The target is a 4'-phosphopantetheinyl transferase from Nocardioides, or possibly one domain of it: MEREQLRALADAVFREEVGAVVVARLCPRCASGGHGRPVVRVASGRAPAVSVSYAPGLIAVAWSHEGPVGVDVEAAGPPVDGIDRREWTEVEAAFKAGGAVPLSALALPPAYVGTLAGGDDAQWRIAGPGAEPS

The starting design is a minibinder of 76 residues: DTIKFTADGEDYTLELKGPIGIPENVHRLLNDNTGEYYPAQAFYFEESNTLDILVAFDKEEEEGPITVYTIDADDV

The site spans target strands bearing Val21, Val22, Ala24 to Cys27, Arg37, Val39 and Arg41, a loop from Pro28 to Gly36, and helical residues Glu92, Phe95 and Lys96. Binder strands meet it through Pro39, Gln41, Phe43, Phe45, Leu54 and Ala56, with a salt bridge from binder Asp52 to target Arg41, while a binder loop around Glu61 reaches the helix. All structures and binding effects described here are predicted by computation, not measured. Each candidate adds one mutation to the working design, the best binder so far.

The first candidate, E63D, shortens a binder loop glutamate that grazes target Gly36, Arg37 and Lys96. It is computed to be neutral. The aspartate no longer reaches Lys96 and binder Glu61 slips off target Phe95, which suggests that neither contact matters much at this stage.

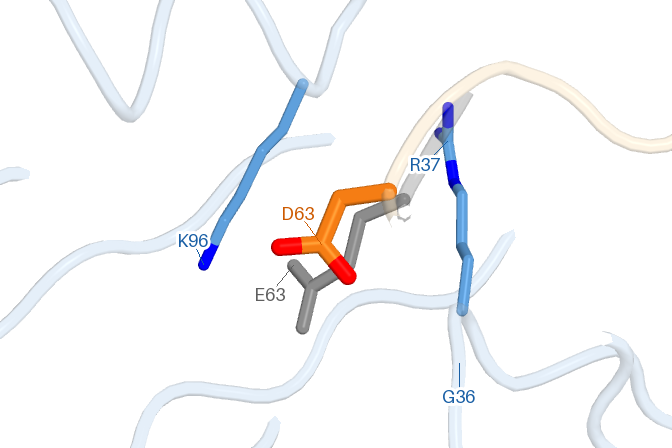
E63D beside target Gly36, Arg37 and Lys96, with the old side chain in gray, the new one in orange and target residues in blue. These views use one predicted model apiece and draw its polar contacts as dashes; some don't hold up in repeat predictions, and the text doesn't count them.

E61R reverses the charge of binder Glu61, which rests against target Phe95. The computed result is essentially unchanged. Arginine keeps that contact and forms a salt bridge with target Glu92, but the pairing brings no clear gain here, so the working design retains glutamate.

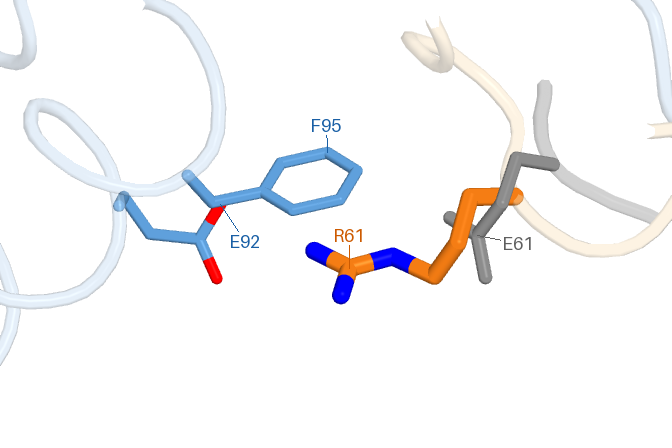
E61R with target Glu92 and Phe95.

I22T puts a small polar residue in place of binder Ile22, a loop residue with no steady hold on the target. This too is computed to be neutral. Threonine makes no lasting contact either, so the interface probably does not sense the swap.

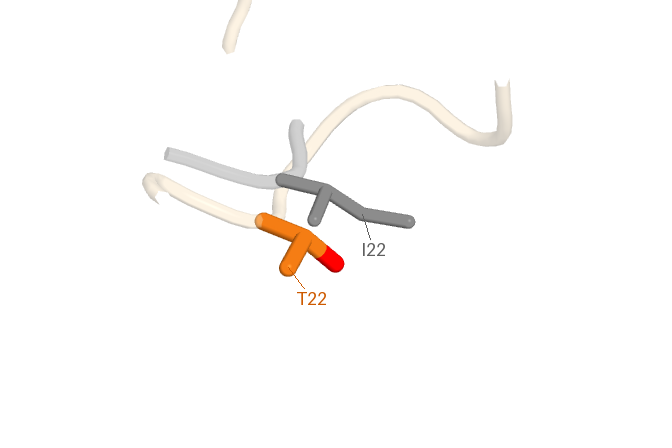
I22T, with no target residue close enough to be drawn.

Binder Lys59 brushes target Pro28 and Arg29, and K59R exchanges it for arginine. No appreciable effect is predicted. The new side chain has the same charge and skims the same residues.

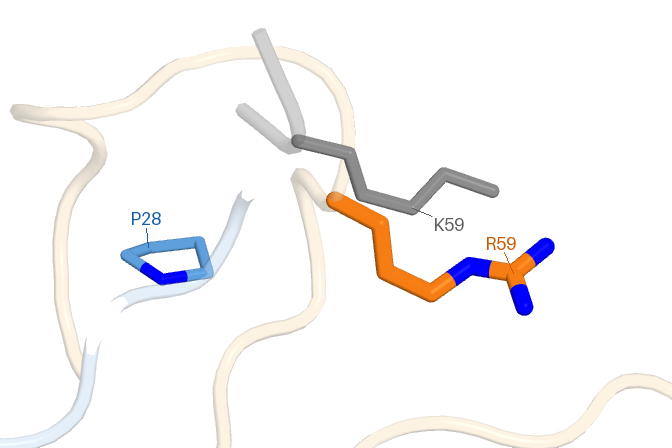
K59R with target Pro28.

E63R places a positive charge where binder Glu63 lies loosely by target Gly36, Arg37 and Lys96. The mutation is computed to be neutral. Arg63 gains a backbone hydrogen bond to target Arg37, a salt bridge with Glu92 and packing on Phe95. However, binder Glu61 loses Phe95 and binder Glu62 loses target His35, so the loop may simply trade one set of contacts for another.

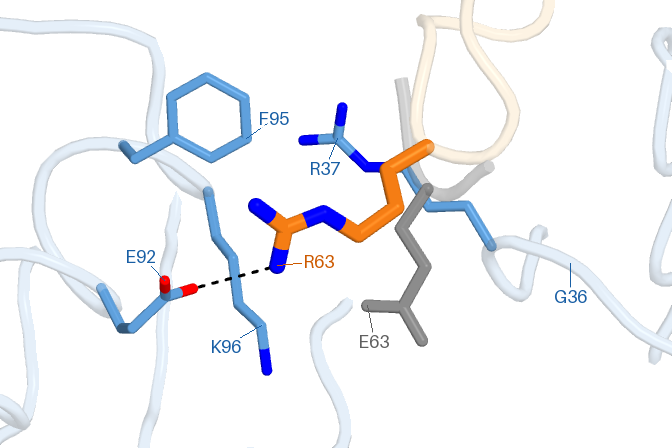
E63R among target Gly36, Arg37, Glu92, Phe95 and Lys96.

P65S removes the ring constraint of binder Pro65, a loop residue in faint contact with target Arg37. Predicted binding stays about level. Serine touches Arg37 just as lightly, and binder Glu61 again leaves target Phe95 at no evident cost.

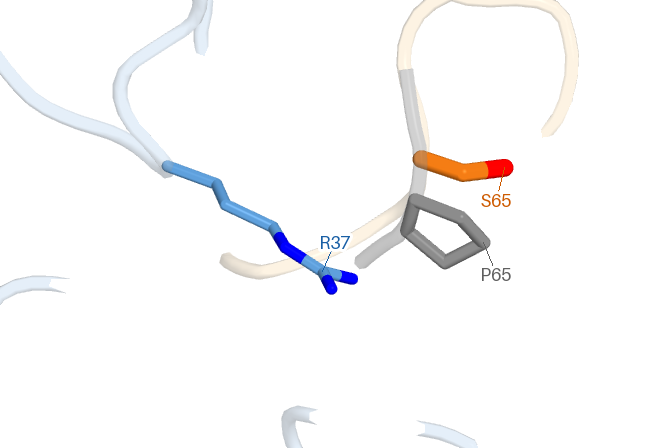
P65S with target Arg37.

With E61F, an aromatic ring replaces the binder glutamate that lies on target Phe95. The outcome is computed to be neutral. Phe61 also packs on Phe95, binder Asp52 and Lys59 settle against target Arg41 and Pro28 respectively, and binder Ala56 loses target Leu26. An aromatic partner for Phe95 seems to offer no special advantage.

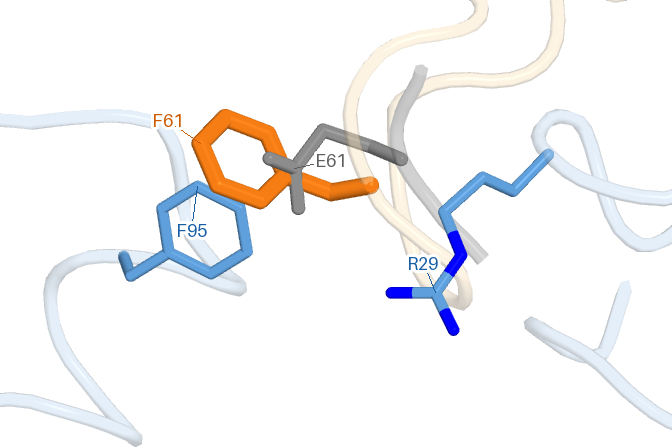
E61F with target Arg29 and Phe95.

E63Q removes the charge from binder Glu63, still only loosely associated with target Gly36, Arg37 and Lys96. It makes no clear computed difference. Glutamine packs on Gly36 and hydrogen bonds to the Arg37 backbone. Negative, positive and uncharged residues all fare alike here, and the starting sequence remains the working design.

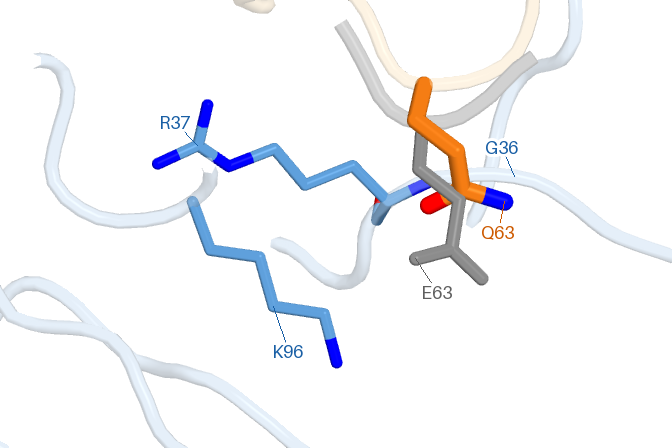
E63Q with target Gly36, Arg37 and Lys96.

V26A trims binder Val26, a loop residue that packs against target Leu26, Ala31 and Ser32. It is computed to be strongly favorable and becomes the working design.

Alanine keeps only the Ala31 contact, but its surroundings rearrange. Binder Pro23 now lies against target Gly33, their backbones joined by a hydrogen bond, and binder Gln41 switches its hydrogen bond from the backbone of target Arg25 to that of Ala31. Binder Phe45 and Ala56 lose touch with target Val22 and Leu26 respectively. The likely explanation is that branched valine holds the target loop away, whereas a methyl group lets the backbones approach.

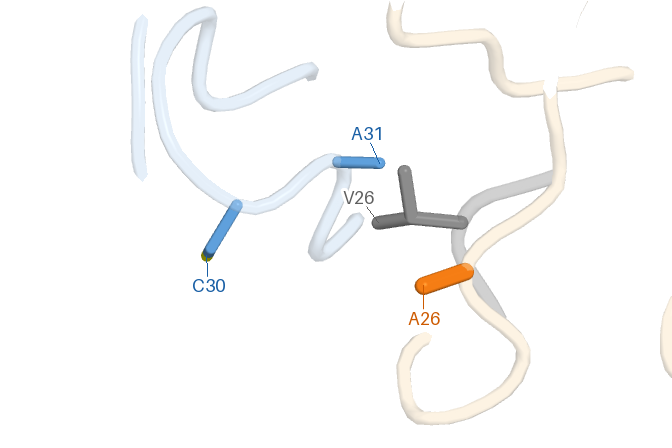
V26A with target Cys30 and Ala31, the old binder laid onto the new pose.

G64V adds a side chain at binder Gly64, whose backbone hydrogen bonds to target Arg37. The computed effect is negligible. Valine preserves the bond and packs on target Pro28 and Phe95, while binder Phe45 regains target Val22. Binder Glu63, though, comes close to the like-charged target Glu92, which may offset the added packing.

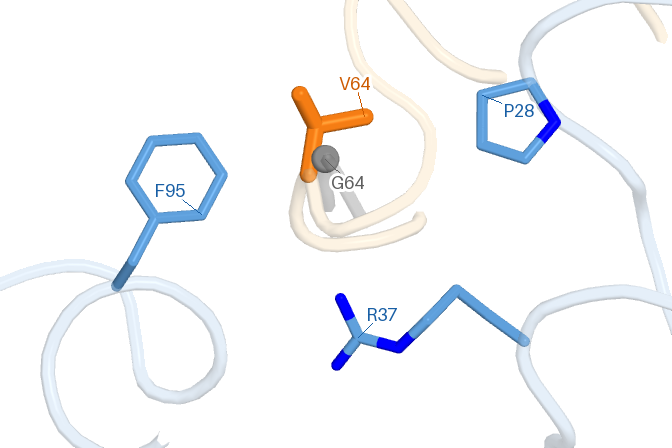
G64V with target Pro28, Arg37 and Phe95.

L54H introduces an imidazole at binder Leu54, a strand residue seated on target Ala24, Arg25, Leu26 and Val39. The mutation is computed to be unfavorable and is set aside. Histidine retains only Val39, binder Phe43 loses target Val22 and Arg41, and binder Phe45 loses target Val21. A flat, polar ring probably fits this largely nonpolar patch poorly and unsettles the neighboring strand.

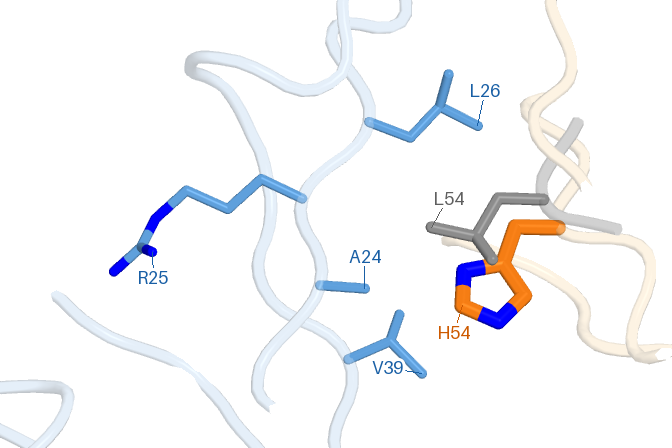
L54H with target Ala24, Arg25, Leu26 and Val39.

E47F replaces binder Glu47, a loop residue with no stable target contact. This change is computed to be favorable and joins V26A in the working design. The ring packs on target Val21 and Ala43, and binder Phe45 recovers target Val22. Extending the hydrophobic contact along this edge appears to outweigh the loss of hydrogen bonds from binder Ser48 and Thr50 to target Arg41.

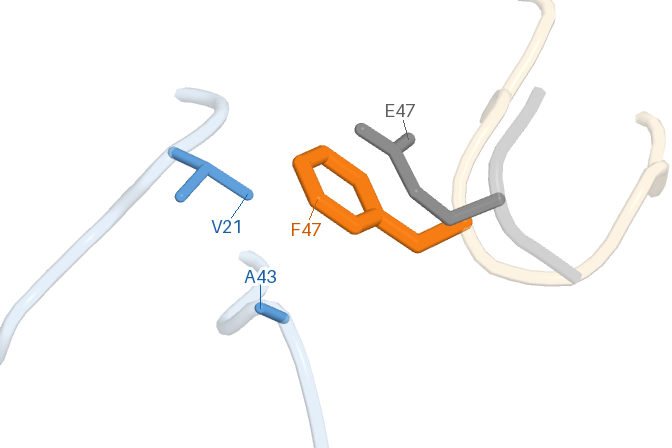
E47F with target Val21 and Ala43.

Binder Gln41 sits on a strand, touches target Leu26, Ser32 and Gly33, and hydrogen bonds to the Ala31 backbone. Q41L substitutes a nonpolar side chain of similar size. It is computed to be strongly unfavorable.

Leucine packs only on Leu26. Binder Phe43 comes away from target Val22 and Arg41, and binder Leu54 from target Arg25. Binder Glu62, Glu63 and Ile66 gain contacts with target Cys27, Lys96 and Pro28 respectively, but these do not compensate. The glutamine amide probably anchors the target loop through a hydrogen bond that leucine cannot make.

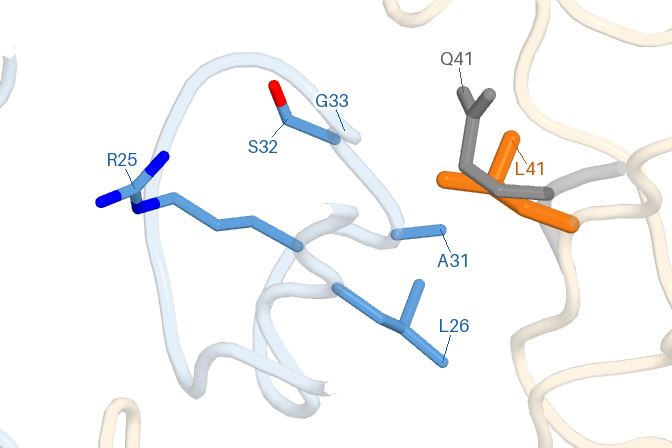
Q41L with target Arg25, Leu26, Ala31, Ser32 and Gly33.

E61D shortens the binder glutamate resting on target Phe95 while keeping its charge. The prediction is neutral. Aspartate still reaches Phe95, so this contact seems undemanding about side-chain length.

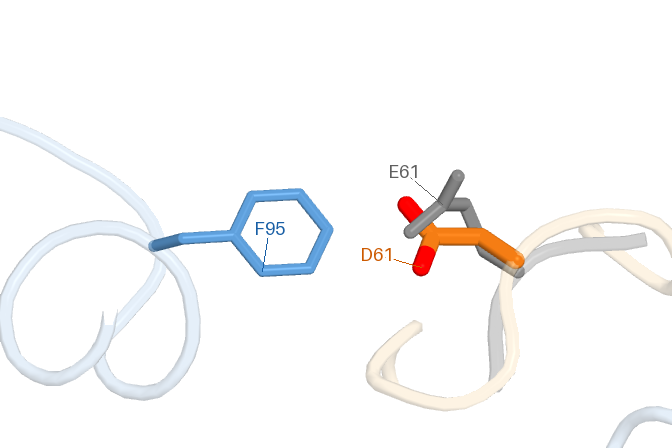
E61D with target Phe95.

E60Q converts binder Glu60, a loop residue that only grazes target Arg29, to its amide. The result is computed to be strongly unfavorable. Glutamine has no steady target contact. Losing a longer-range attraction to Arg29 could contribute, but the contacts do not explain so large an effect.

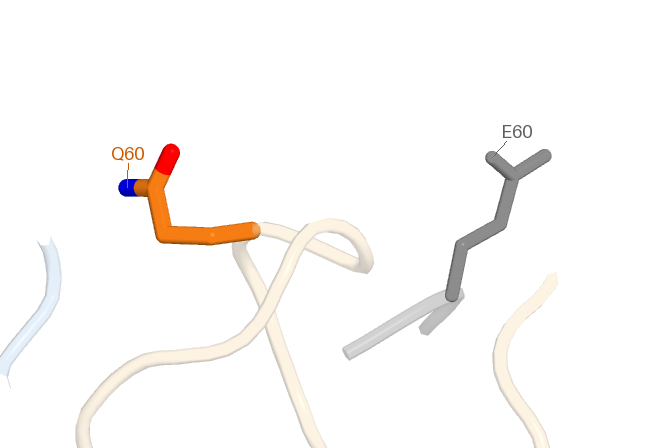
E60Q, with the old binder laid onto the new pose and no target residue close enough to be drawn.

T70L puts a larger, nonpolar residue at binder Thr70, a strand position in light contact with target Arg41. It is computed to be strongly unfavorable. The complex cannot be modelled with confidence, so there are no reliable new contacts to read. Leucine might crowd Arg41 or disturb the binder's own sheet, but both ideas are conjecture.

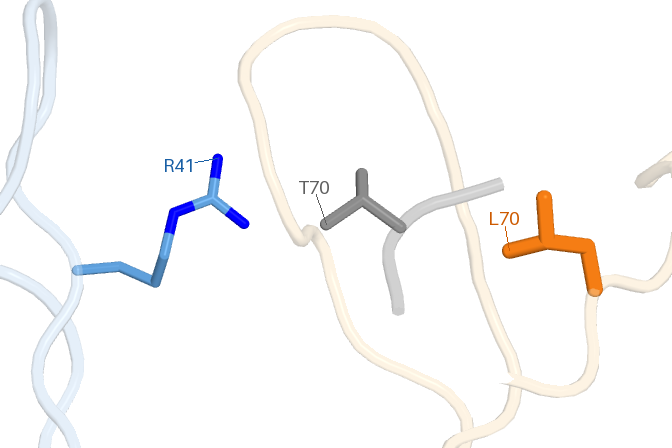
T70L with target Arg41, the variant laid onto the earlier design's pose.

Q41I tries a beta-branched residue in place of binder Gln41, with its hydrogen bond to target Ala31 and packing on Leu26, Ser32 and Gly33. Like leucine, it is computed to be strongly unfavorable. Isoleucine merely skims target Ala24, Arg25, Leu26 and Gly33. Binder Leu54 loses Arg25, and binder Gly64 loses its backbone bond to target Arg37. That both nonpolar shapes fare badly supports the inference that the polar amide is what counts.

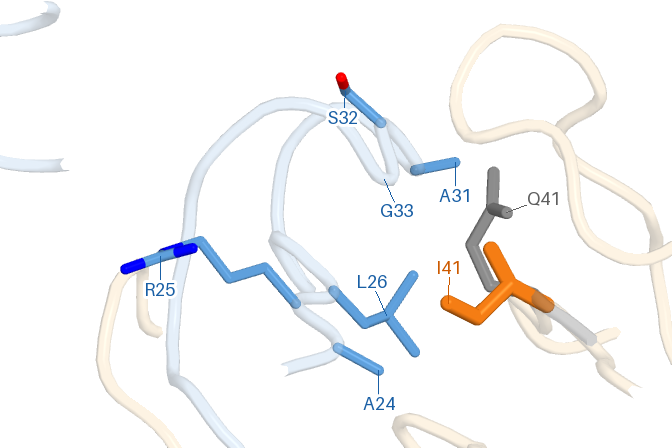
Q41I with target Ala24, Arg25, Leu26, Ala31, Ser32 and Gly33.

E61R returns, now on the working design containing V26A and E47F, where binder Glu61 still lies on target Phe95. Here it is computed to be favorable and is carried forward.

Arginine again packs on Phe95 and pairs with target Glu92. Binder Glu62 moves from target Arg29 to Cys27, and binder Gly64 gives up its backbone bond to target Arg37. Since the same salt bridge brought no gain in the starting design, it cannot be the whole explanation. The intervening mutations may seat the binder so that the pairing pays off, though the contacts do not establish this.

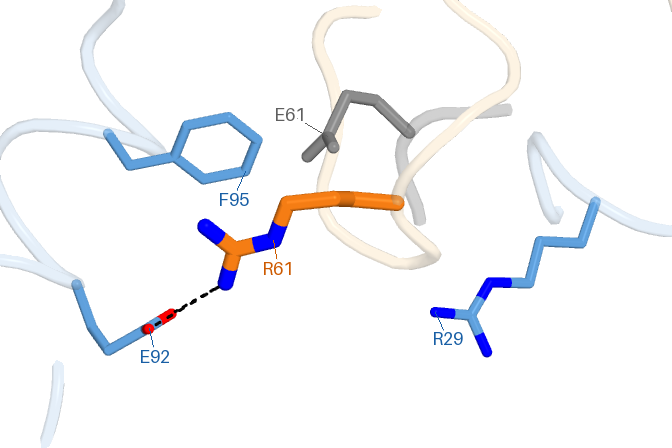
E61R with target Arg29, Glu92 and Phe95.

E63D is also retried in a new setting, where binder Glu63 makes a backbone hydrogen bond to target Arg37 and both packs and forms a salt bridge with Lys96. It is computed to be neutral and is not adopted. Aspartate keeps the backbone bond and the packing, but loses the salt bridge and sits near the like-charged target Glu92. The Lys96 pairing therefore seems dispensable.

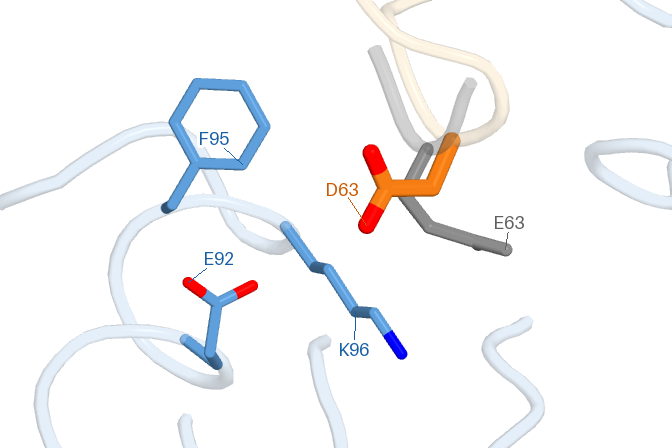
E63D with target Glu92, Phe95 and Lys96.

The best design overall combines V26A, E47F and E61R, has a confidently modelled interface, and is computed to be much more favorable than the start: DTIKFTADGEDYTLELKGPIGIPENAHRLLNDNTGEYYPAQAFYFEFSNTLDILVAFDKEREEGPITVYTIDADDV

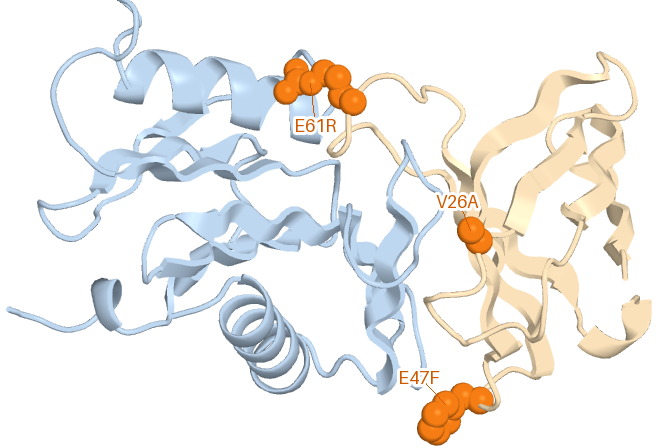
The final complex, with the target in pale blue, the binder in pale orange and side chains that differ from the start as orange spheres.

Against this target, the predictions favor a close, polar fit to the loop around target Ala31 and Gly33. That means a small side chain such as alanine at binder position 26, apparently making room for binder Pro23, and glutamine at binder position 41 to bond with the target backbone. Alongside, they favor continuous hydrophobic cover of the target strands: binder Leu54 over target Ala24, Leu26 and Val39, with binder Phe43, Phe45 and Phe47 spanning target Val22, Val21 and Ala43. Binder Asp52 pairs with target Arg41 in both the starting and final designs, though its contribution is untested.

At the target helix, the predictions favor arginine at binder position 61, facing Glu92 and Phe95, but only in the design that already has Ala26 and Phe47. Binder positions 22, 59 and 63 to 65 tolerate the substitutions tried, and extra contacts there bring no computed gain. The changes to avoid are a return to valine at binder position 26, aliphatic residues at 41 and histidine at 54. Binder Glu60 and Thr70 are also best retained, since the replacement tried at each carries a large predicted penalty despite how lightly they touch the target.